Designing a nanobody against a DUF1858 domain-containing protein

This site asks a binder to handle two kinds of chemistry at once. A helix and neighbouring strands present nonpolar side chains, while the adjoining loops carry both acids and arginines, which are costly to strip of water without a partner. The target is a DUF1858 domain-containing protein from Candidatus Peregrinibacteria. All structures and binding outcomes here come from calculation, not experiment.

Target sequence: MHSVTSKPIQRNMRVIDVIALVPGAESLFLEYGLHCVRCSLNTVETLEEGCLGHGMNEEDIDDLIGDLNELFFCQPKRPEKITVTKAGAEALAHVLQKEEDVQQNFVMTFDGRGSFCLECGEEKSVEGHVFFHPDVPNMCIVVDDRILRRIGGAVIDVREGRFTLDIPGDEKCCEEKECTCE

Starting nanobody, the first working design: QVQLQESGGGLVQAGGSLRLSCTTSGLTSSIAILSWFRQAPGEEREFVGAIEQSNGSTDYADSVKGRFTISRDNAKNTFYLQMNSLKTEDTAVYYCAALLLGRIRFDRDSLYWGQGTQVTVSS

In silico complex, binder last:
């Protein structure tokens, strides 16, 4: 099943990873009395742990999970693909040079800071959609359905000595303006 | 863990030249991209240029194109920033930074930084 018919947001997920997947999750957390979820104290905490730490009972936790899943499915529709530029793909292919006889992929996953990163993965070991630049066919990026719903239409490039992920329609508060969590 | 150490900074007259070095150790073979940044007092860090380790390809900020050149000596695990036709506006602390193979973040935390070296260009 390639559709998101299950509950993509579950109580054992880290709070910070839920923030990455679900635009508006922070506002919803505030409605439930959960504050400052981007600060360092929440980098490893699960939804369940955070909720229990704030005195929520099991029914309140279930209500929050239900609301988060509703919010996830209410996200604006996005293209069902991502793009990697030729320059980005060539630079990423260097990172994969470790085993020349075995094609390796990057897998889009959570960075633990409220966004996403690429990790080297084993070929065919991860379910998801496969993307590549046609001029660099040996470097592939795998993106699962949940993440693709959040980042669809994104462009991966290399600029100024680092890789970038440009998600259309997102505000880049911390990159373009200083954002602090007090 | 990779370690980066800049050297070669100092005081130089406008129109002069200076060569900075970035000596790398630790996970040196894992460096994918080596970059130079600079920061003037009261300003944010500004990209200067980068070199891709695998193919030697370079990229530069518009403000330094034609004046600055990045090179490397793999036998010495050292990267260089050759700065020519220096201007007072080039006064800054210069940093080298490395992007390693493996996990790719899309923010500035994906870079490993040296401690910086001061370059002062006097008129």
């Amino acid at each position: 099943m390639h559709s998101v018919t299950s509950k993509p947001i579950q109580r054992n997920m880290r709070v910070i990873d839920v923030i990455a997947l679900v635009p508006g999750a922070e506002s919803l957390f505030l409605e439930y009395g959960l504050h400052c979820v981007r600060c360092s104290l929440n980098t490893v905490e699960t939804l369940e742990e955070g909720c229990l730490g704030h005195g929520m009972n099991e029914e309140d936790i279930d209500d929050l999970i239900g609301d988060l899943n509703e919010l996830f499915f209410c996200q604006p529709k996005r293209p069902e693909k991502i793009t990697v530029t030729k320059a980005g793909a060539e630079a990423l292919a260097h990172v994969l040079q470790k085993e020349e006889d075995v094609q390796q992929n990057f897998v889009m996953t959570f960075d633990g800071r409220g966004s996403f990163c690429l990790e080297c993965g084993e070929e065919k070991s991860v379910e998801g959609h496969v993307f590549f630049h046609p001029d660099v066919p040996n470097m592939c990026i795998v993106v699962d359905d949940r993440i693709l719903r959040r980042i669809g239409g994104a462009v991966i490039d290399v600029r100024e000595g680092r890789f970038t992920l440009d998600i259309p329609g997102d505000e880049k508060c911390c990159e373009e303006k200083e954002c602090t969590c007090e | 863990q990779v370690q980066l150490q800049e050297s070669g900074g100092g005081l130089v007259q406008a129109g002069g030249s200076l060569r900075l070095s970035c000596t790398t150790s630790g996970l040196t073979s894992s460096i994918a991209i080596l970059s130079w940044f600079r920061q003037a007092p009261g300003e944010e860090r500004e990209f200067v240029g980068a070199i891709e380790q695998s193919n030697g390809s370079t990229d530069y900020a518009d403000s330094v194109k034609g004046r600055f050149t990045i090179s490397r000596d793999n036998a010495k695990n050292t990267f260089y920033l050759q700065m020519n036709s220096l201007k007072t506006e080039d006064t800054a602390v210069y940093y080298c930074a490395a992007l390693l193979l493996g996990r790719i973040r899309f923010d500035r935390d994906s870079l490993y930084w040296g401690q910086g070296t001061q370059v002062t260009v006097s008129s």

The first variant combines Ala32Glu in CDR1 with Arg103Tyr, Ile104Tyr and Asp107Trp in CDR3. Ala32 grazes target Val95, Arg103 forms a salt bridge with target Glu119, Ile104 rests against target Phe106, Leu118 and Phe163, and Asp107 lies near the like charge of target Asp111. The variant underperforms in silico and has no reliable pose. A lost salt bridge or crowding at position 104 could be responsible.

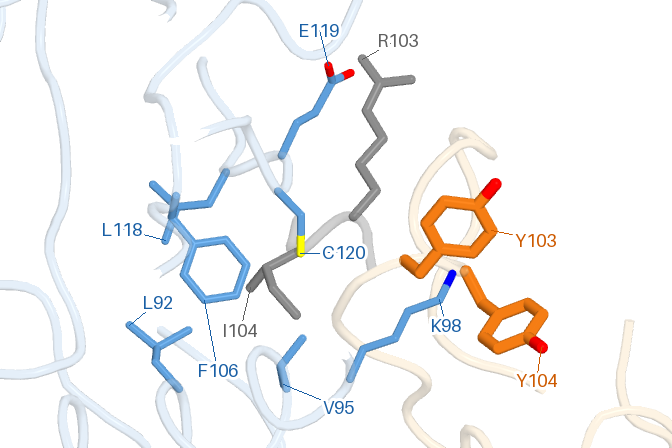
Arg103Tyr and Ile104Tyr overlaid on the earlier pose near target Leu118 and Glu119, with old side chains gray, new ones orange and target residues blue. Here and below, any dashes link polar atoms that lie close in one sampled model; the text goes by what most predictions agree on, which may be fewer bonds.

Next come Phe106Met and Asp109Pro in CDR3. Binder Phe106 nestles among target Met108, Phe116, Leu118, Phe163 and Leu165, while Asp109 pairs with target Arg113. This variant is predicted to bind worse, and its placement is uncertain. Methionine may fill the pocket less well than a flat ring, and proline cannot keep the charge pair.

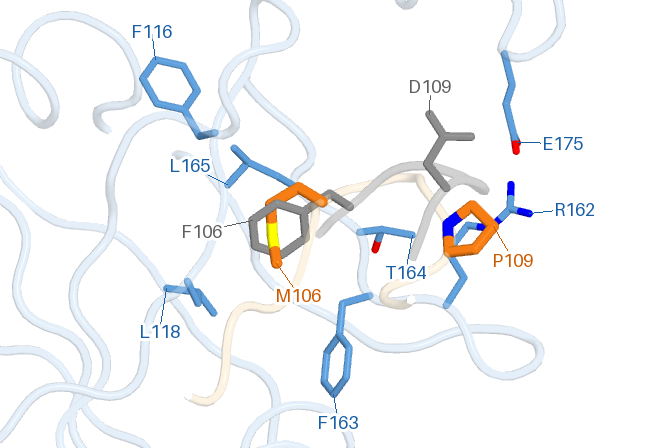
Phe106Met and Asp109Pro with target Phe116, Leu118, Phe163 and Leu165.

Ser35Thr in CDR1 is then combined with Ile104Leu, Arg108Pro and Leu111Gln in CDR3. Ser35 and Leu111 brush target Gly161, Ile104 occupies its nonpolar patch, and Arg108 faces another positive charge, target Arg162. The variant outperforms the start by a wide margin in silico and becomes the working design. Pro108 and Gln111 both lie against target Arg162, and Gln111 hydrogen-bonds to the target backbone at Gly161. Leu104 retains a backbone hydrogen bond with target Leu118, while Thr35 makes only light contact. Relief of repulsion and the new hydrogen bond plausibly help, though no single substitution can take the credit.

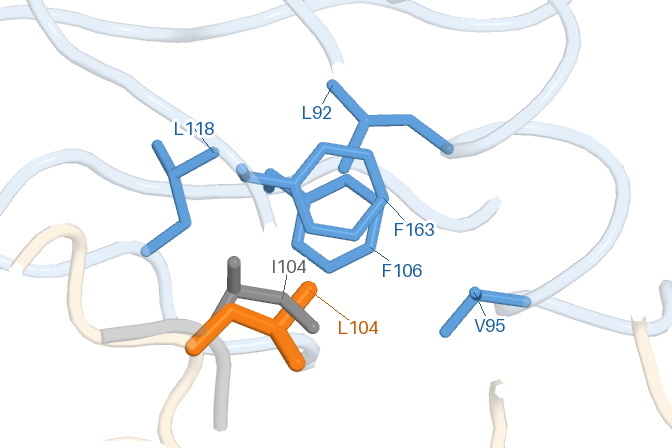
Ile104Leu with target Phe106, Leu118 and Phe163.

Ser110Arg changes a CDR3 residue that just reaches target Arg162. Predicted binding is far worse, with no dependable pose. The likely trouble is a long cationic side chain placed beside a target arginine.

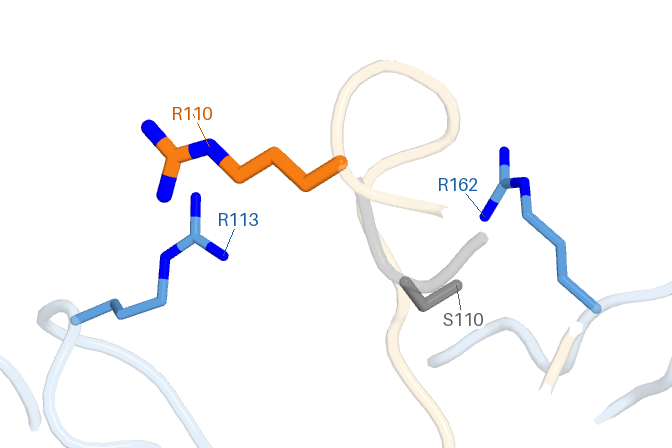
Ser110Arg superimposed on the earlier pose near target Arg113 and Arg162.

Thr35Ser and Leu104Ile restore two starting residues, where Thr35 skims target Glu160 and Gly161 and Leu104 meets target Phe106 and Phe163. The pair underperforms in silico. Ile104 adds a contact with target Leu92, and binder Arg105 loses one with target Asp111. These shifts do not readily explain the result, but they leave Thr35 and Leu104 as the preferred pair.

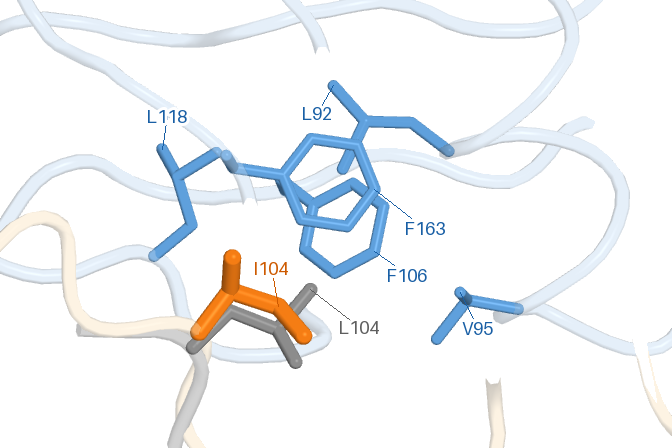
Leu104Ile among target Leu92, Phe106, Leu118 and Phe163.

Ile33Tyr in CDR1 and Pro108Val replace the residues lying against target Gly161 and Arg162, respectively. The variant is predicted to bind far worse and cannot be placed with confidence. Tyrosine may be too large so close to the target loop, or CDR3 may miss proline's backbone restraint.

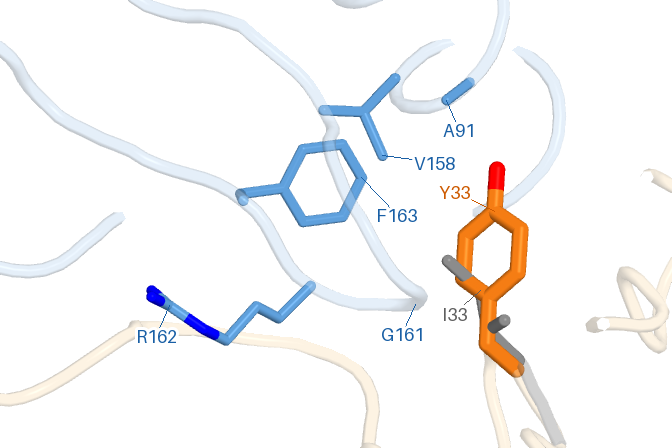
Ile33Tyr laid onto the earlier pose beside target Gly161, Arg162 and Phe163.

Another variant brings Leu99Trp, Gly102Phe, Phe106Trp and Pro108Trp into CDR3. Leu99 touches target Phe163, Gly102 skirts the target around Glu119, binder Phe106 fills its pocket, and Pro108 meets target Arg162. It underperforms heavily in silico, and no trustworthy pose emerges. So much added bulk probably overfills the interface.

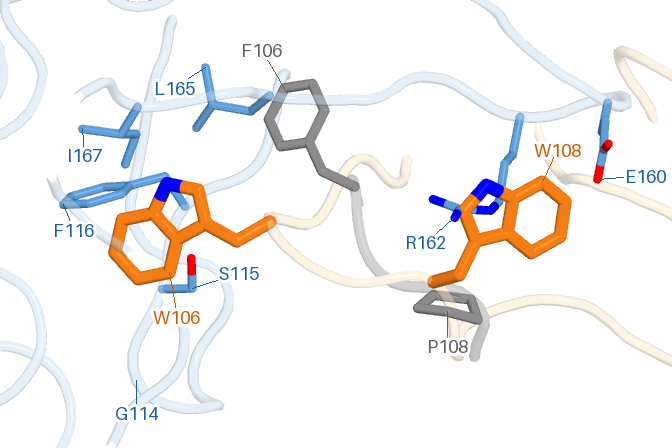
Phe106Trp and Pro108Trp overlaid on the earlier pose with target Phe116, Arg162 and Leu165.

Leu104Arg and Phe106Met alter two binder residues that both contact target Phe163. The model predicts much worse binding and gives no firm placement. Both variants carrying Met106 have now lost ground, although neither isolates it. Pushing a charge into the nonpolar patch at position 104 probably carries its own cost.

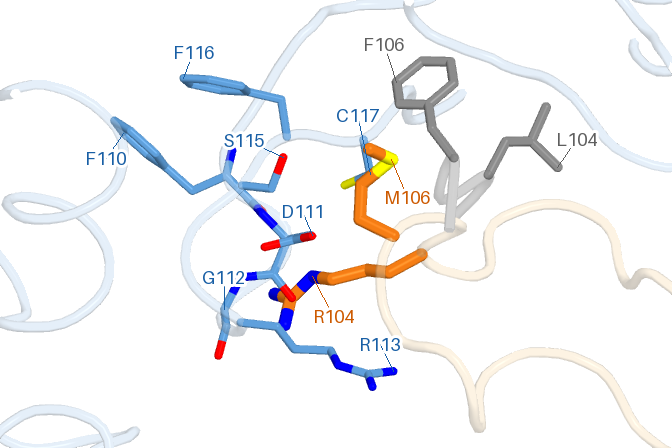
Phe106Met and Leu104Arg with target Phe110, Arg113, Phe116 and Cys117.

Asp109Glu and Gln111Leu follow. Asp109 holds a salt bridge to target Arg113, and Gln111 bonds to the backbone of target Gly161. This combination is predicted to bind worse. Glu109 finds no stable partner, and Leu111 stays against target Arg162 without the hydrogen bond. Either loss could matter, and keeping a charge evidently need not keep its salt bridge.

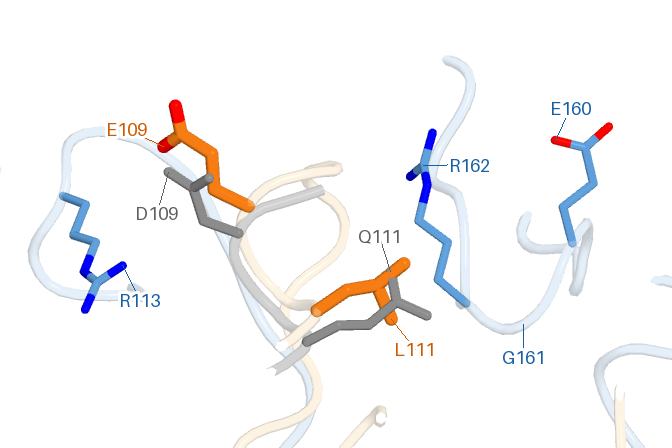
Gln111Leu and Asp109Glu near target Arg113, Gly161 and Arg162.

Ala32Met in CDR1 and Ser54Ala in CDR2 face the target helix. Ala32 grazes target Val95, while Ser54 bonds to the backbone of target His94 and touches target Gln97. The variant outperforms the working design in silico and replaces it. Met32 reaches target Ala91, Val95 and Phe163, and Ala54 rests on target His94. The longer nonpolar side chain plausibly fills space between helix and strand, though Ala54 may also contribute.

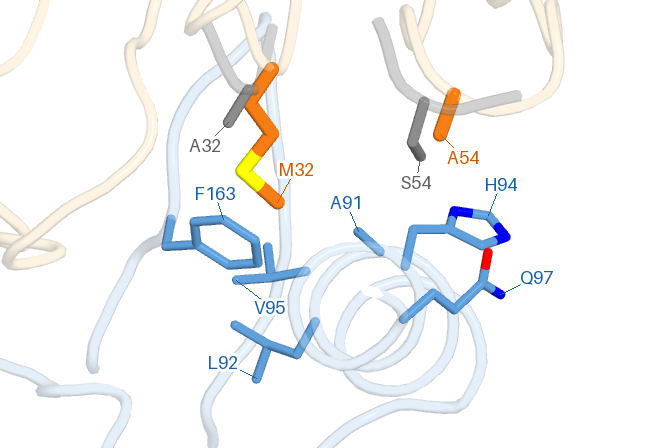
Ala32Met and Ser54Ala with target Ala91, His94, Val95 and Phe163.

Asp107Pro removes a CDR3 acid that sits near target Asp111 but by now also pairs with target Arg113. It is predicted to bind far worse, leaving the pose unresolved. The salt bridge may outweigh the nearby repulsion, or proline may distort the backbone next to binder Phe106.

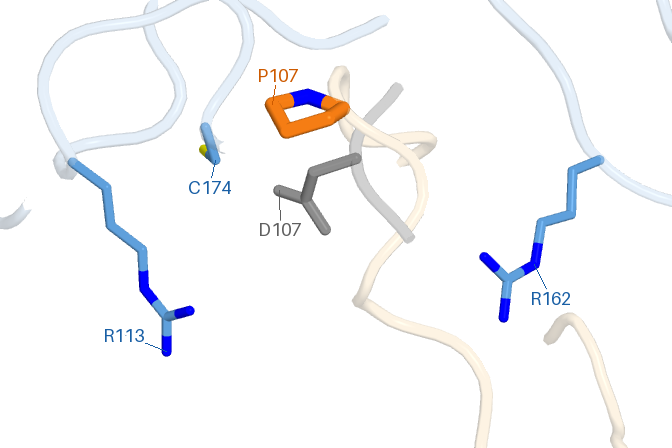
Asp107Pro with target Arg113 and Arg162.

Glu52Ile replaces a CDR2 residue hydrogen-bonded to target His94. This variant is predicted to bind better and is carried forward. Ile52 settles against target Ala91, and binder Met32 shifts from there to target Leu92. A nonpolar side chain seems to suit this helix face better than a carboxylate that must shed water.

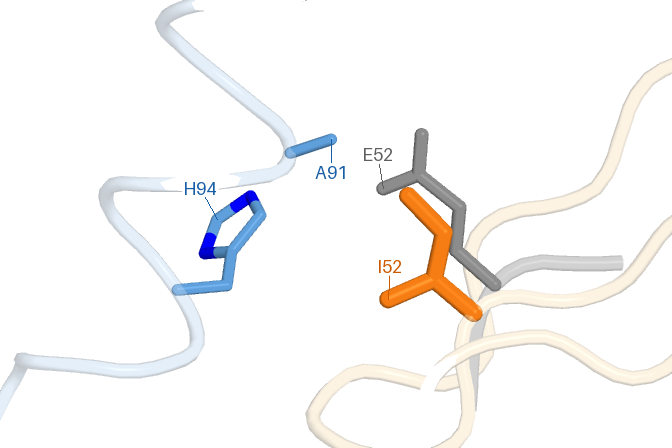
Glu52Ile beside target Ala91 and His94.

Asn55Leu in CDR2 is paired with Leu104Val. Asn55 hydrogen-bonds to target His94, and Leu104 contacts target Phe106 and Phe163. The result is about level in silico, so the working design stays. Leu55 makes no lasting contact, while Val104 keeps the backbone bond and adds packing against target Leu92 and Leu118. Gains and losses may cancel, or both may be small.

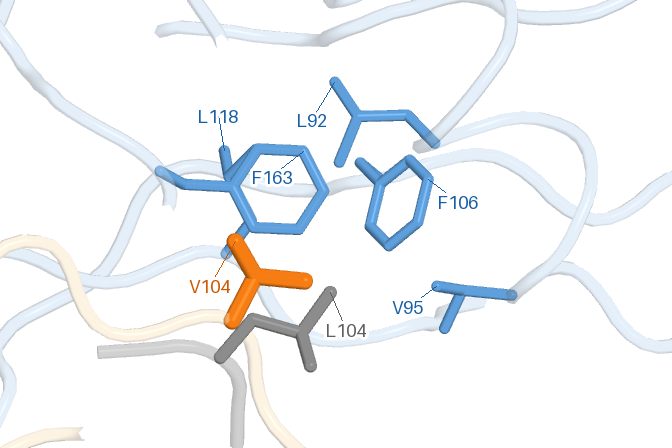
Leu104Val among target Leu92, Phe106, Leu118 and Phe163.

Leu101Ile changes a CDR3 residue resting on target Val95. Predicted binding is essentially unchanged, and leucine is retained. Isoleucine touches the same valine, which suggests that either branching pattern serves.

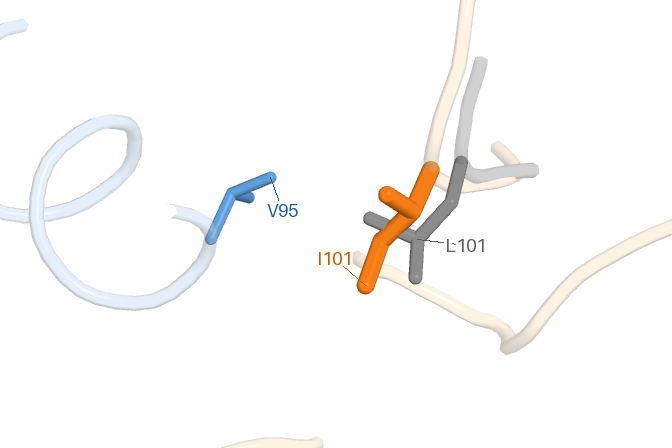
Leu101Ile next to target Val95.

Ala54Phe, Asn55Asp, Pro108Gln and Gln111Glu are tried together. Ala54 now only brushes target His94, Asn55 bonds to it, Pro108 lies on target Arg162, and Gln111 bonds to the target backbone at Glu160 and Gly161. The variant greatly underperforms in silico. Phe54 contacts the histidine, but Asp55 and Gln108 scarcely reach the target and Glu111 has no steady partner. New bonds elsewhere, including a salt bridge from binder Asp109 to target Arg162, apparently fail to compensate. One likely cost is that glutamate cannot donate hydrogen bonds as glutamine does.

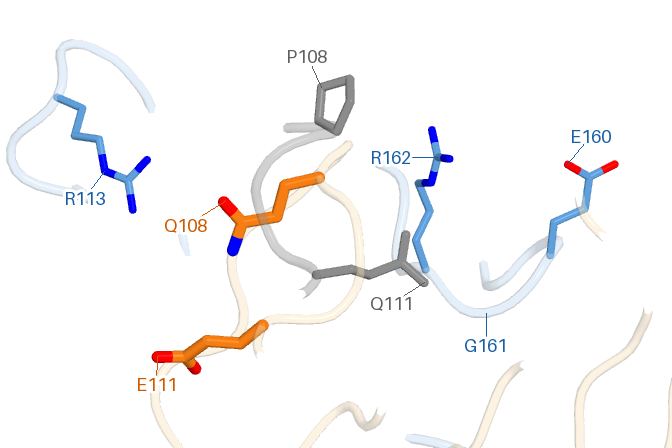
Gln111Glu and Pro108Gln near target Arg113, Glu160, Gly161 and Arg162.

The best design carries Ala32Met, Ser35Thr, Glu52Ile, Ser54Ala, Ile104Leu, Arg108Pro and Leu111Gln, and is predicted to bind far better than the start, in a confidently modelled pose.

Final sequence: QVQLQESGGGLVQAGGSLRLSCTTSGLTSSIMILTWFRQAPGEEREFVGAIIQANGSTDYADSVKGRFTISRDNAKNTFYLQMNSLKTEDTAVYYCAALLLGRLRFDPDSQYWGQGTQVTVSS

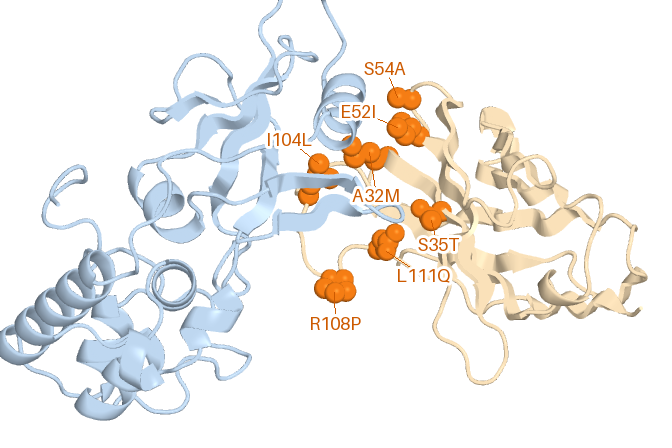
The final complex, with the target pale blue, the binder pale orange and side chains that differ from the start as orange spheres.

The predictions favor a binder with a closely fitted nonpolar centre: phenylalanine at 106 in the pocket formed by the target strands, and moderate aliphatic side chains at 99, 101 and 104. Against the target helix they favor binder Met32 and Ile52, accompanied by Ala54. Around this centre, the preferred design pairs Arg103 with target Glu119, keeps aspartates at 107 and 109 near target Arg113, and meets the target stretch from Glu160 to Arg162 with Ile33, Thr35, Pro108 and a hydrogen-bonding Gln111. The predictions argue against arginine at binder position 110 and proline at 107. Less certainly, because these changes came in groups, they also disfavor arginine at 104 or 108, methionine at 106, loss of the amide at 111, and larger aromatics where the fit is already close.